Editing a nanobody against a VRR-NUC domain protein

The target is a VRR-NUC domain protein from Enterococcaceae: MQIENDIENYLIRKTEMLGGLCLKFVSPGRRGVPDRIILIDGKTFFVELKRPGGFLRKDQLKMKEKFEKQGINVYVVDTKQKADVLLNITQQ

The starting binder is this nanobody, numbered sequentially along its chain: EVQVVESGGGLVQPGGSLRLSCAASGFRFGETIIKIGWYRQAPGNQHERVAIIRSDGSKKYPDSVKGRFTISRDNAKNTGYLQMNSLKSEDTAVYYCATLVRRWNSNNVLYWGQGTQVTVSS

Structure prediction before any mutation:
């Protein structure tokens, strides 16, 4: 079972290997914001990291919906495999 | 909610062929598939992209499978396919389908399936 910290470190490393930035995202006073913002090749999107089998809390789901209403994607990543796929399929 | 299901894996001898299917269902009105991608992972290895097809029909393959694998899609059925020919033992892996879907609000969502095992062995 992968732990969330391992998956986060993997996402950071792979993003940087591709020439992008994977930065911690914090919004003081707001609950449920995504864990990471990714900037790569002129694209911006956010990632919620979960341990395998993890699910979004209600505040995270509501915040994801708010981001999406503004045209900003928030992806849920709970394995190294999903991190690889996300970085690959969103490049183009 | 969209679900993605892979099928068509199995045991095959070197030089053989398999056709994988990636069926997506559960779409809401206005949702469309932008890209379908096939990825694989063998134990101890990193994930590898093996094919992508975009909505305009353009396709990409890494050198490891170029000329042997063909991706296609049937937009009416929301289904992607991966034809794998001239299979080698190094193609042994779990194959995953990833589907990038544009939602009604213009946001994109990525859906993955559970994977299907492909084993190439004498």
């Amino acid at each position: 079972m992968q732990i969330e910290n391992d998956i986060e470190n993997y996402l950071i490393r792979k993003t940087e290997m591709l020439g992008g930035l994977c930065l911690k995202f914090v919004s003081p006073g707001r609950r449920g914001v995504p864990d990471r913002i990714i900037l790569i090749d002129g694209k911006t999107f956010f990632v919620e990291l979960k341990r395998p089998g993890g699910f979004l809390r209600k505040d995270q789901l509501k915040m994801k919906e708010k981001f999406e209403k503004q045209g900003i994607n928030v992806y849920v990543v709970d394995t190294k495999q999903k991190a690889d796929v996300l970085l690959n399929i969103t490049q183009q | 909610e969209v679900q993605v299901v892979e099928s068509g894996g199995g045991l095959v001898q070197p030089g053989g062929s398999l056709r994988l299917s990636c069926a997506a269902s559960g779409f809401r009105f206005g949702e469309t598939i932008i890209k379908i991608g096939w990825y694989r992972q063998a134990p101890g290895n990193q994930h590898e992209r093996v094919a992508i097809i975009r909505s305009d029909g353009s396709k990409k393959y890494p050198d490891s499978v170029k000329g042997r694998f063909t991706i296609s899609r049937d937009n009416a059925k929301n289904t992607g396919y991966l034809q794998m020919n001239s299979l080698k033992s190094e193609d042994t892996a779990v194959y995953y389908c990833a589907t990038l879907v544009r939602r009604w609000n213009s946001n994109n969502v990525l859906y993955w399936g559970q994977g299907t095992q492909v084993t190439v062995s004498s």

Every structure and every effect on binding described here is computed rather than measured.

1. How does the starting design respond to K35R + I52D + R103K + L110M? It ranks worse, so the start remains the current lead. The edits swap basic residues in CDR1 and CDR3, put an acid in CDR2 and replace a CDR3 leucine with flexible methionine. Neither design can be placed reliably on the target, so contacts cannot explain the result.

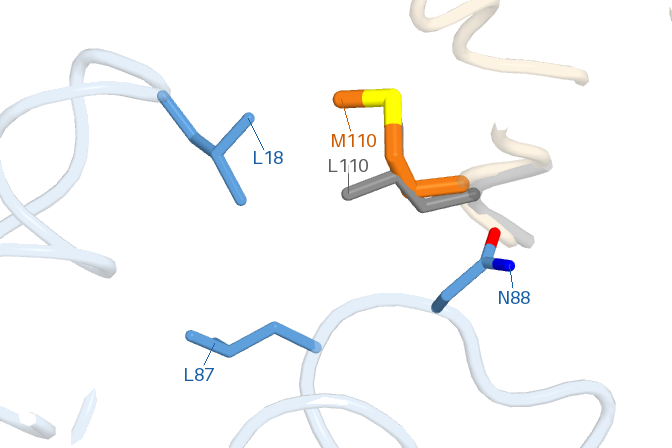
L110M near target L18, L87 and N88, with the old binder laid onto the new pose, the old side chain gray, the new one orange and target residues blue. Throughout, dashed lines are the polar contacts of just the one model drawn; the text follows the consensus of the predictions, so the two can differ.

2. What follows from R54H in CDR2 with N107F + N108P + V109I in CDR3? Computed binding goes down, and the edits are dropped. They remove a dependable positive charge from CDR2 and make CDR3 more hydrophobic and constrained. With the pose uncertain before and after, no single change can be blamed.

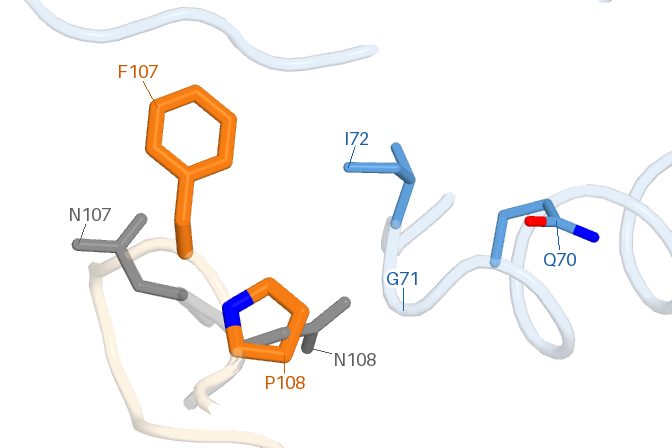
N107F + N108P near target Q70, G71 and I72, with the old binder laid onto the new pose.

3. Where does E31M + I34E + N107I + N108G rank? Worse than the start, which stays in the lead. CDR1 moves an acid from position 31 to 34, while CDR3 trades neighboring asparagines for a branched hydrocarbon and a flexible glycine. There is still no trustworthy complex in which to look for a cause.

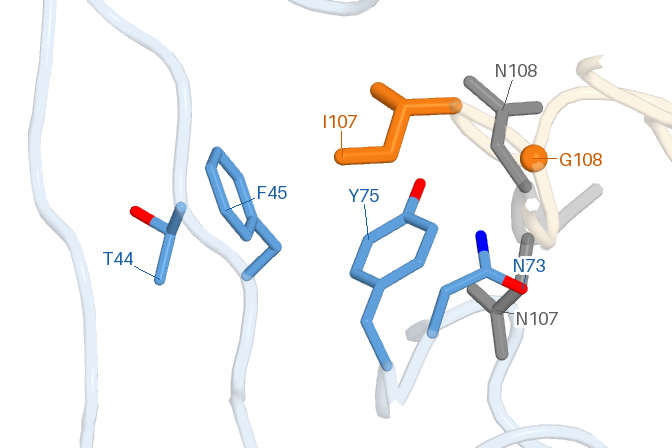
N107I + N108G near target T44, F45, N73 and Y75, with the old binder laid onto the new pose.

4. What do the histidines of I52H + N105H do? The mutant is predicted to bind worse and is set aside. A polar ring replaces a hydrophobic side chain in CDR2 and a small amide in CDR3, but how either loop meets the target remains unresolved.

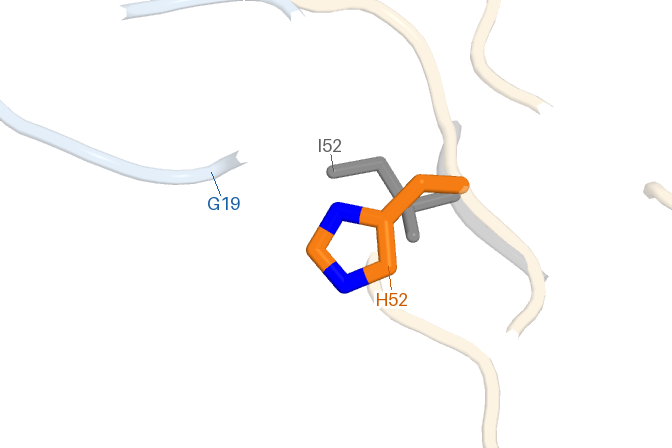
I52H near target G19, with the old binder laid onto the new pose.

5. How does L100F + N107H fare? It ranks worse, leaving the starting design in place. Both edits bring larger, ring-shaped side chains into CDR3. The modelled arrangement is too uncertain to say what they touch.

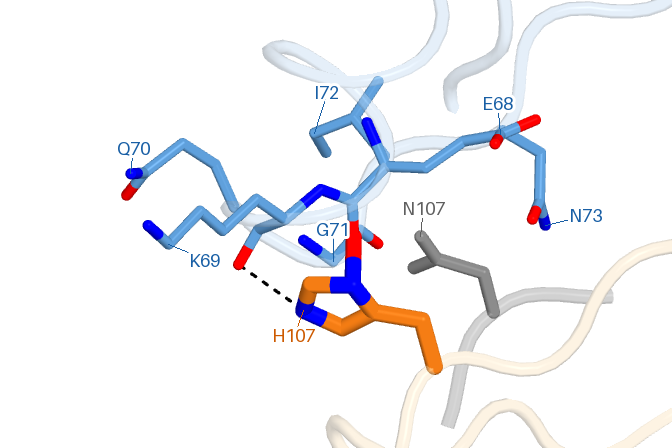
N107H with target E68, K69, Q70, G71, I72 and N73.

6. What is the effect of N105E + N107I in CDR3? Computed binding goes up, and this mutant becomes the current lead. A credible pose emerges, with binder I107 resting against target E68, G71 and I72, where a helix gives way to a loop. Binder E105 makes no lasting contact. Isoleucine plausibly suits this patch better than polar asparagine, but the edits are not separated, and N107I does not rescue mutant 3, so the surrounding sequence seems to matter.

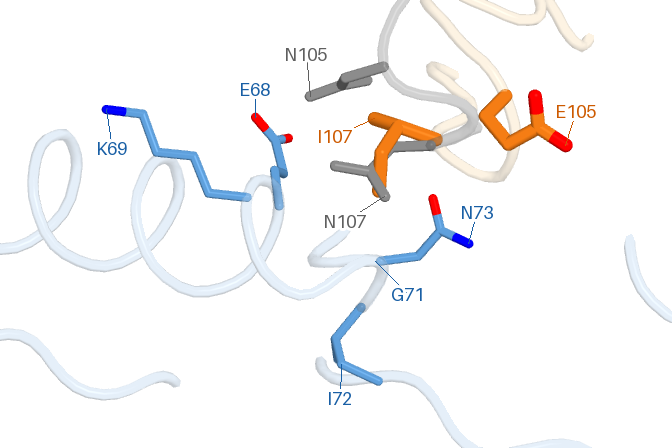
N105E + N107I with target E68, K69, G71, I72 and N73.

7. Does K59A + L110V change the ranking? It stays about the same, and the current lead is kept. Binder position 59, in CDR2, has no persistent target contact either way. In CDR3, L110 lies against target Y75, V85, L86 and I89, a hydrophobic surface formed by a strand and a helix. The shorter valine keeps only Y75 and I89, which may be enough. Elsewhere, binder K35 shifts a hydrogen bond from the backbone of target Q92 to that of Q91, while binder I52 loses its packing and R54 its hydrogen bond with Q92.

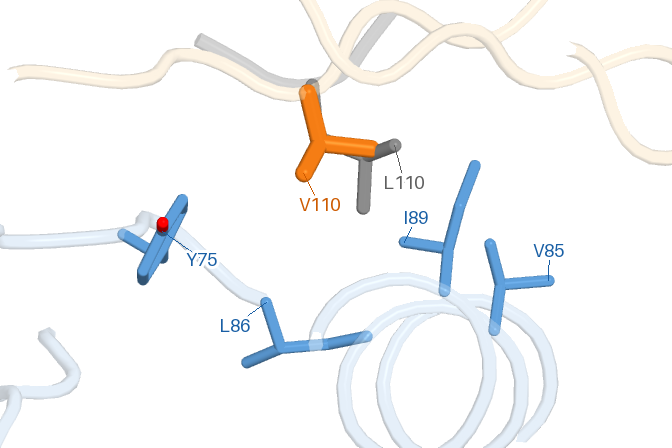
L110V with target Y75, V85, L86 and I89.

8. What happens with L100Y + I107V in CDR3? The mutant is predicted to bind far worse and is discarded. In the current lead, binder L100 presses against target I89, and binder I107 covers target E68, G71 and I72. After the edits, no reliable pose remains. Tyrosine may be too bulky at 100, or valine too short at 107, and this pair cannot distinguish the two.

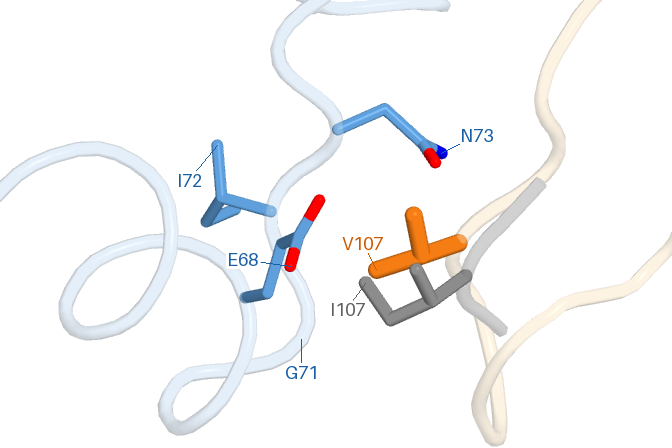
I107V near target E68, G71, I72 and N73, with the mutant laid onto the earlier pose.

9. How does R54Q + L110R compare with the current lead? Computed binding falls sharply, so neither edit is kept. Binder R54 had leaned on target Q92 and hydrogen-bonded to its backbone, while binder L110 occupied the surface around target Y75 and I89. The pose is now uncertain. Burying a charged arginine on that hydrophobic surface is a likely cost, although the shorter, neutral glutamine at 54 could contribute.

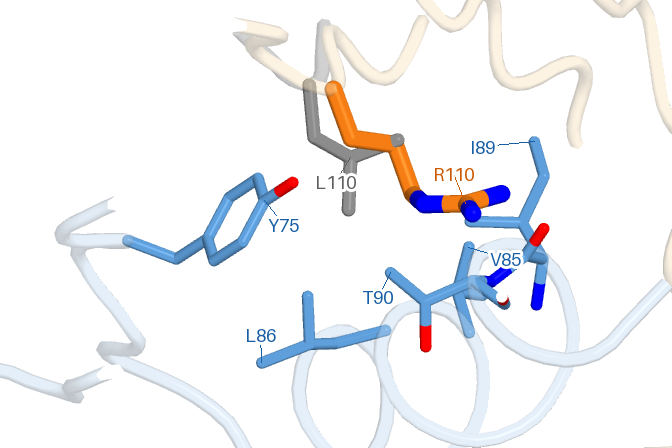
L110R near target Y75, V85, L86 and I89, with the mutant laid onto the earlier pose.

10. What about aromatic residues at those positions, R54Y + L110W? This mutant ranks far worse, and the current lead stands. Again the binder has no well-defined place on the target. Tryptophan is hydrophobic but may be too large for the space beside target Y75 and I89. Like mutant 9, however, this one also loses the positive charge at binder position 54, which could account for both results.

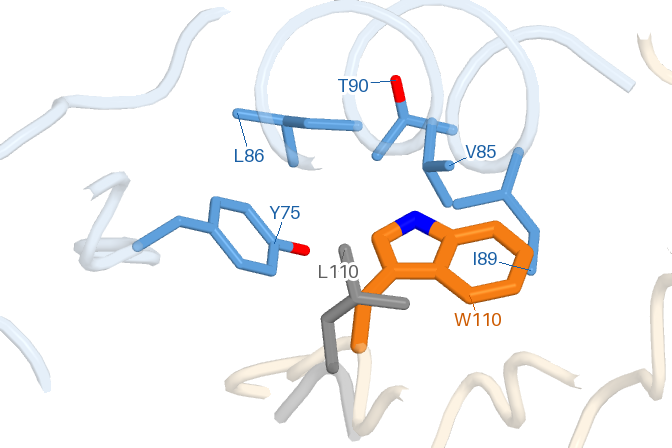
L110W near target Y75, V85, L86 and I89, with the mutant laid onto the earlier pose.

11. Where does I52L + L100P + S106T + N108P land? Far below the current lead, so it is dropped. Before the edits, binder I52 touches target I89 and Q92, and binder L100 also meets I89. Binder S106 hydrogen-bonds to the backbone of target G71, and the backbones of binder S106 and N108 bond to target N73. Afterward, the complex cannot be modelled with confidence. The prolines are reasonable suspects, since they restrict the main chain and remove its hydrogen-bond donor, but neither is tested alone.

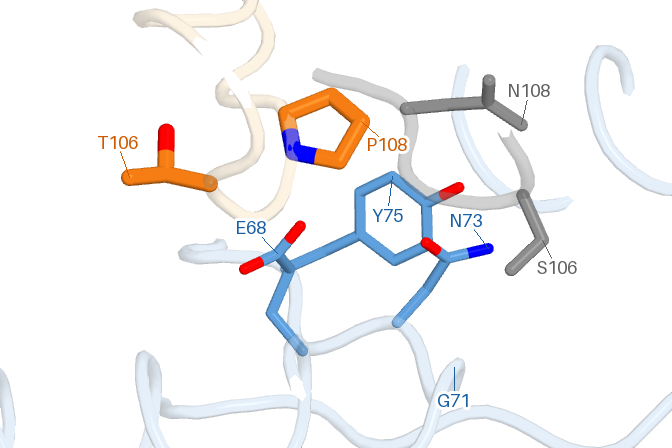
S106T + N108P with target E68, G71, N73 and Y75.

12. What comes of R54K + N108F + V109P? The mutant is predicted to bind far better and becomes the current lead. Binder K54 retains arginine's charge and its contacts with target Q92. Binder F108 keeps the main-chain hydrogen bond to target N73 and extends that bonding to Y75, while P109 only grazes those target residues. Binder framework residue H47 also gains contact with target K80. Since the bonds at 108 use the backbone, the gain may reflect a better loop shape, perhaps stiffened by the adjacent proline, though no edit can claim it alone.

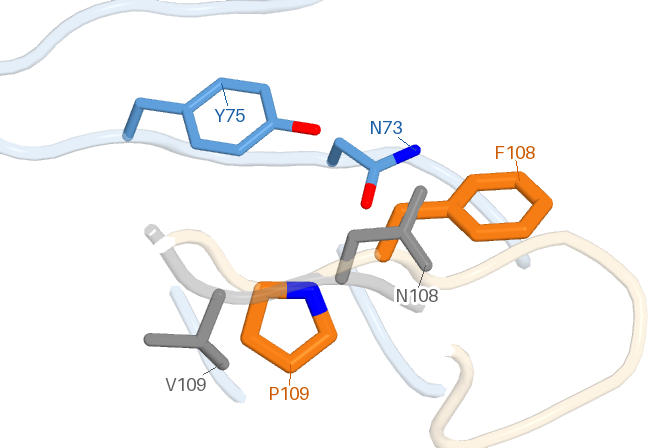
N108F + V109P with target N73 and Y75.

13. Which way does E31M + W104K + S106N + L110V move computed binding? It goes up, and all these edits pass into the current lead. Binder M31, like the glutamate before it, has no regular target partner, and K104 brushes target E68 and K69 where tryptophan made no stable contact. Binder N106 rests on target G71 in place of serine's hydrogen bond, keeping its own backbone bond to target N73. Binder V110 holds target Y75 and I89 but gives up L86. Elsewhere, binder Q46 gains a hydrogen bond to target K14, while binder K54 and I107 stop packing against target Q92 and N73, respectively. These mixed changes do not reveal the source of the gain.

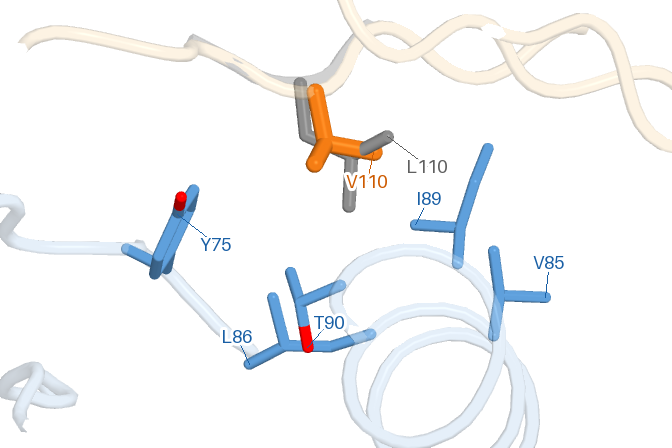
L110V with target Y75, V85, L86, I89 and T90.

14. How does the current lead respond to K35R + I52V + L100D? The mutant ranks far worse and is not kept. Binder K35, in CDR1, had packed against target I89 and hydrogen-bonded to the backbones of I89 and Q91. Binder L100 also met I89, while I52 only skimmed target N88 and I89. No convincing pose survives. An aspartate beside hydrophobic I89 is probably costly, and arginine's broad tip may not fit where lysine's does.

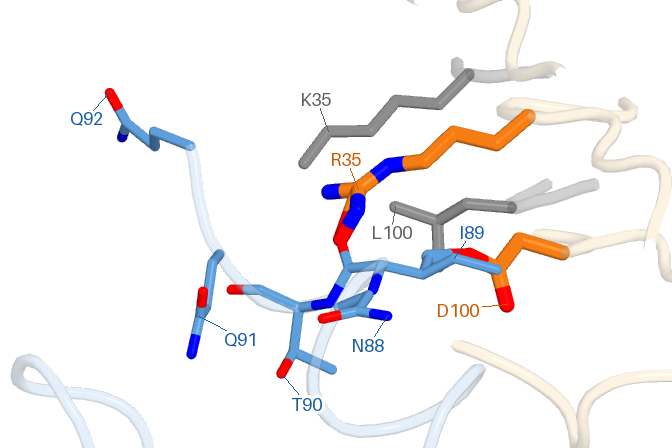
K35R + L100D with target N88, I89, T90, Q91 and Q92.

15. What is predicted for K35Y + T99E? Computed binding goes down steeply, and the current lead is unchanged. The binder's placement becomes doubtful. Tyrosine lacks the flexible, positively charged arm that suits the backbone oxygens near the end of the target's last helix. Glutamate adds charge and length in CDR3, where binder T99 lightly touched target I89. Either change could disturb this region.

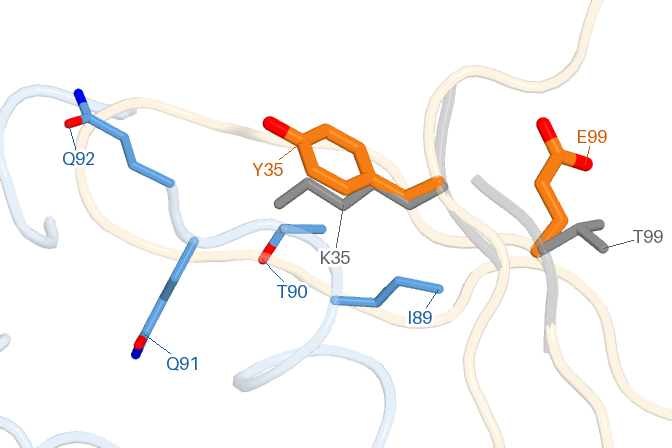
K35Y + T99E near target I89, T90, Q91 and Q92, with the mutant laid onto the earlier pose.

16. How does L100F + R103L in CDR3 perform? It is predicted to bind far worse and is set aside. Binder F100 reaches target V85 as well as I89, but L103 cannot maintain arginine's salt bridge to target E68 and scarcely meets it. The pose shifts, binder K35 loses its packing and hydrogen bond with target I89, and binder Y39 loses its hydrogen bond to target N88. The missing charge pair, displacement by the larger ring, or both may be responsible.

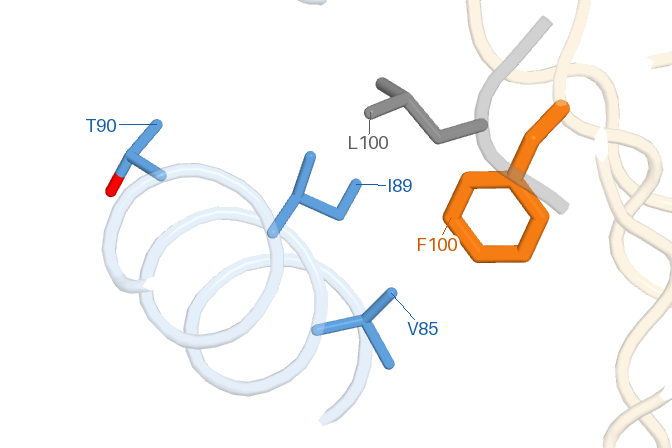
L100F with target V85, I89 and T90.

17. What does A98L + F108T do in CDR3? It ranks far worse, so both edits are dropped. Binder L98 packs against target V85, which alanine only grazed. Binder T108 keeps the backbone bonds to target N73 and Y75 and adds side-chain hydrogen bonds to them. Binder Q46 loses its bond to target K14, but the contacts hardly explain so large a fall. Crowding at the base of the loop or loss of the phenylalanine ring might matter.

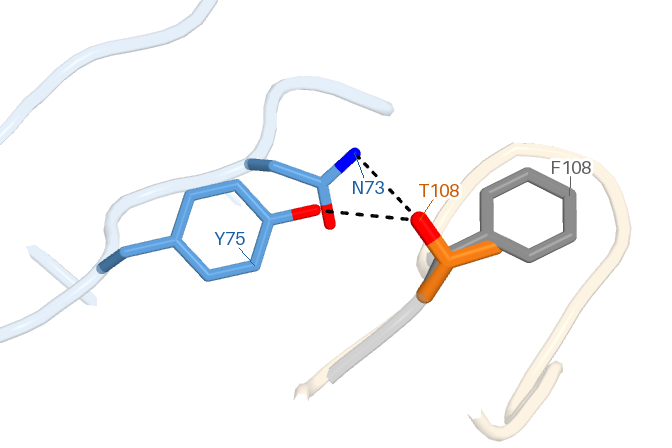
F108T with target N73 and Y75.

18. What results from I34E + S55R, in CDR1 and CDR2? Computed binding is essentially unchanged, and the current lead is retained. Neither binder position engages the target consistently, before or after, which probably explains why new charges are tolerated. The bond from binder Q46 to target K14 disappears here too, suggesting that its loss is not the main problem in mutant 17.

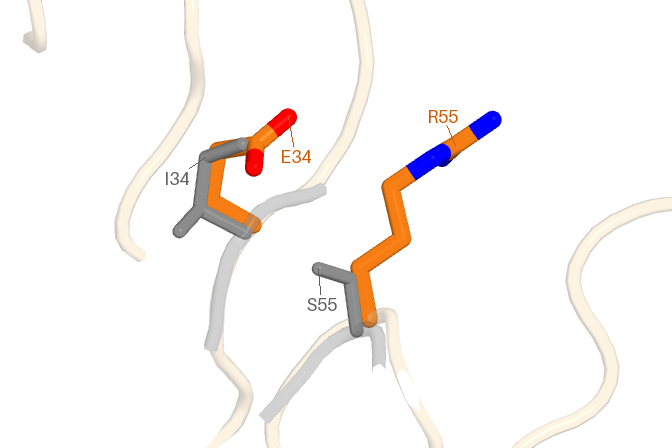
I34E + S55R, with no target residue close enough to be drawn.

19. Where does the CDR3 mutant L100G + R103Y + F108N + V110I rank? Far worse than the current lead, and it is discarded. Its pose is too uncertain to assign contacts. Glycine removes the side chain that met target I89, and tyrosine removes the charge paired with target E68. Those losses seem sufficient, but the changes at binder 108, which bonded to target N73 and Y75, and at binder 110, which lay against target Y75 and I89, may add to them.

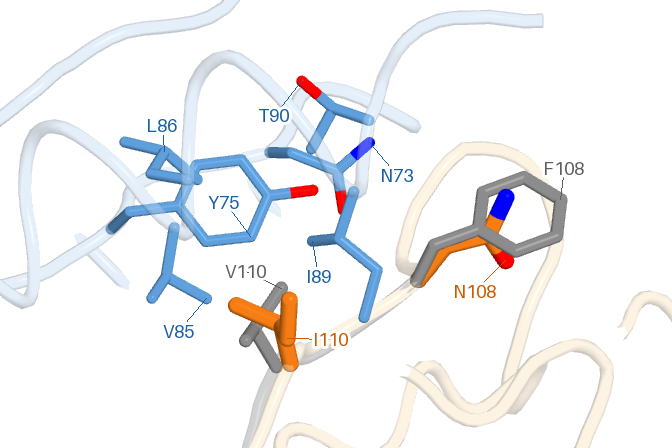
F108N + V110I near target N73, Y75, V85, L86 and I89, with the mutant laid onto the earlier pose.

The best design overall is mutant 13, which ranks far better than the start and has a confidently predicted interface. It carries E31M + R54K + W104K + N105E + S106N + N107I + N108F + V109P + L110V, accumulated from mutants 6, 12 and 13.

Its sequence is: EVQVVESGGGLVQPGGSLRLSCAASGFRFGMTIIKIGWYRQAPGNQHERVAIIKSDGSKKYPDSVKGRFTISRDNAKNTGYLQMNSLKSEDTAVYYCATLVRRKENIFPVYWGQGTQVTVSS

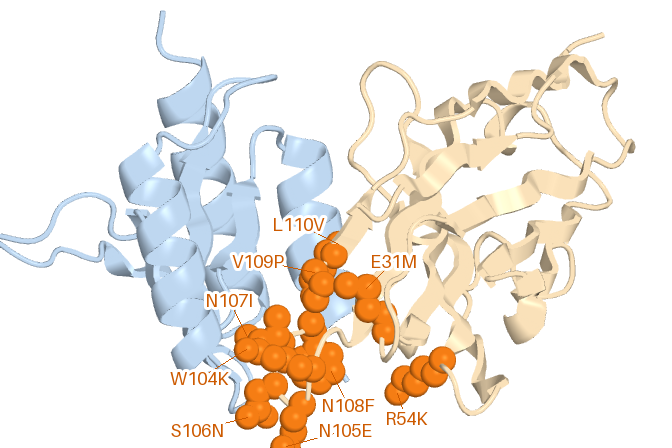
The whole final complex, with the target pale blue, the binder pale orange and side chains that differ from the start as orange spheres.

The predictions favor a binder whose CDR3 runs along the target from E68 to Y75. On the binder, this means a positive R103 opposite target E68, a hydrophobic I107 against target G71 and I72, and a backbone at 106 and 108 placed to hydrogen-bond with target N73 and, from 108, Y75. Phenylalanine at 108 followed by proline is favored, though that pair arrives together with K54.

Around target I89, the predictions favor modest aliphatic side chains on the binder, leucine at 100 and valine or leucine at 110, along with lysine at 35 and a basic residue at 54 toward the target's terminal backbone. The unedited framework covers more of the same helix: binder Y39 meets target V85 and N88, and binder H47 meets target Q81 and D84. Binder R49 and Y96 rest on target N88 and Q81, respectively, and binder W112 on target K82 and V85.

The predictions disfavor combinations that replace binder K35 or R103, put charge or large rings at 100 or 110, place glycine or proline at 100, or give up F108. Because these edits come in groups, each individual warning is an inference. Binder positions 34, 55 and 59 appear tolerant, and extra contacts alone do not guarantee better computed binding.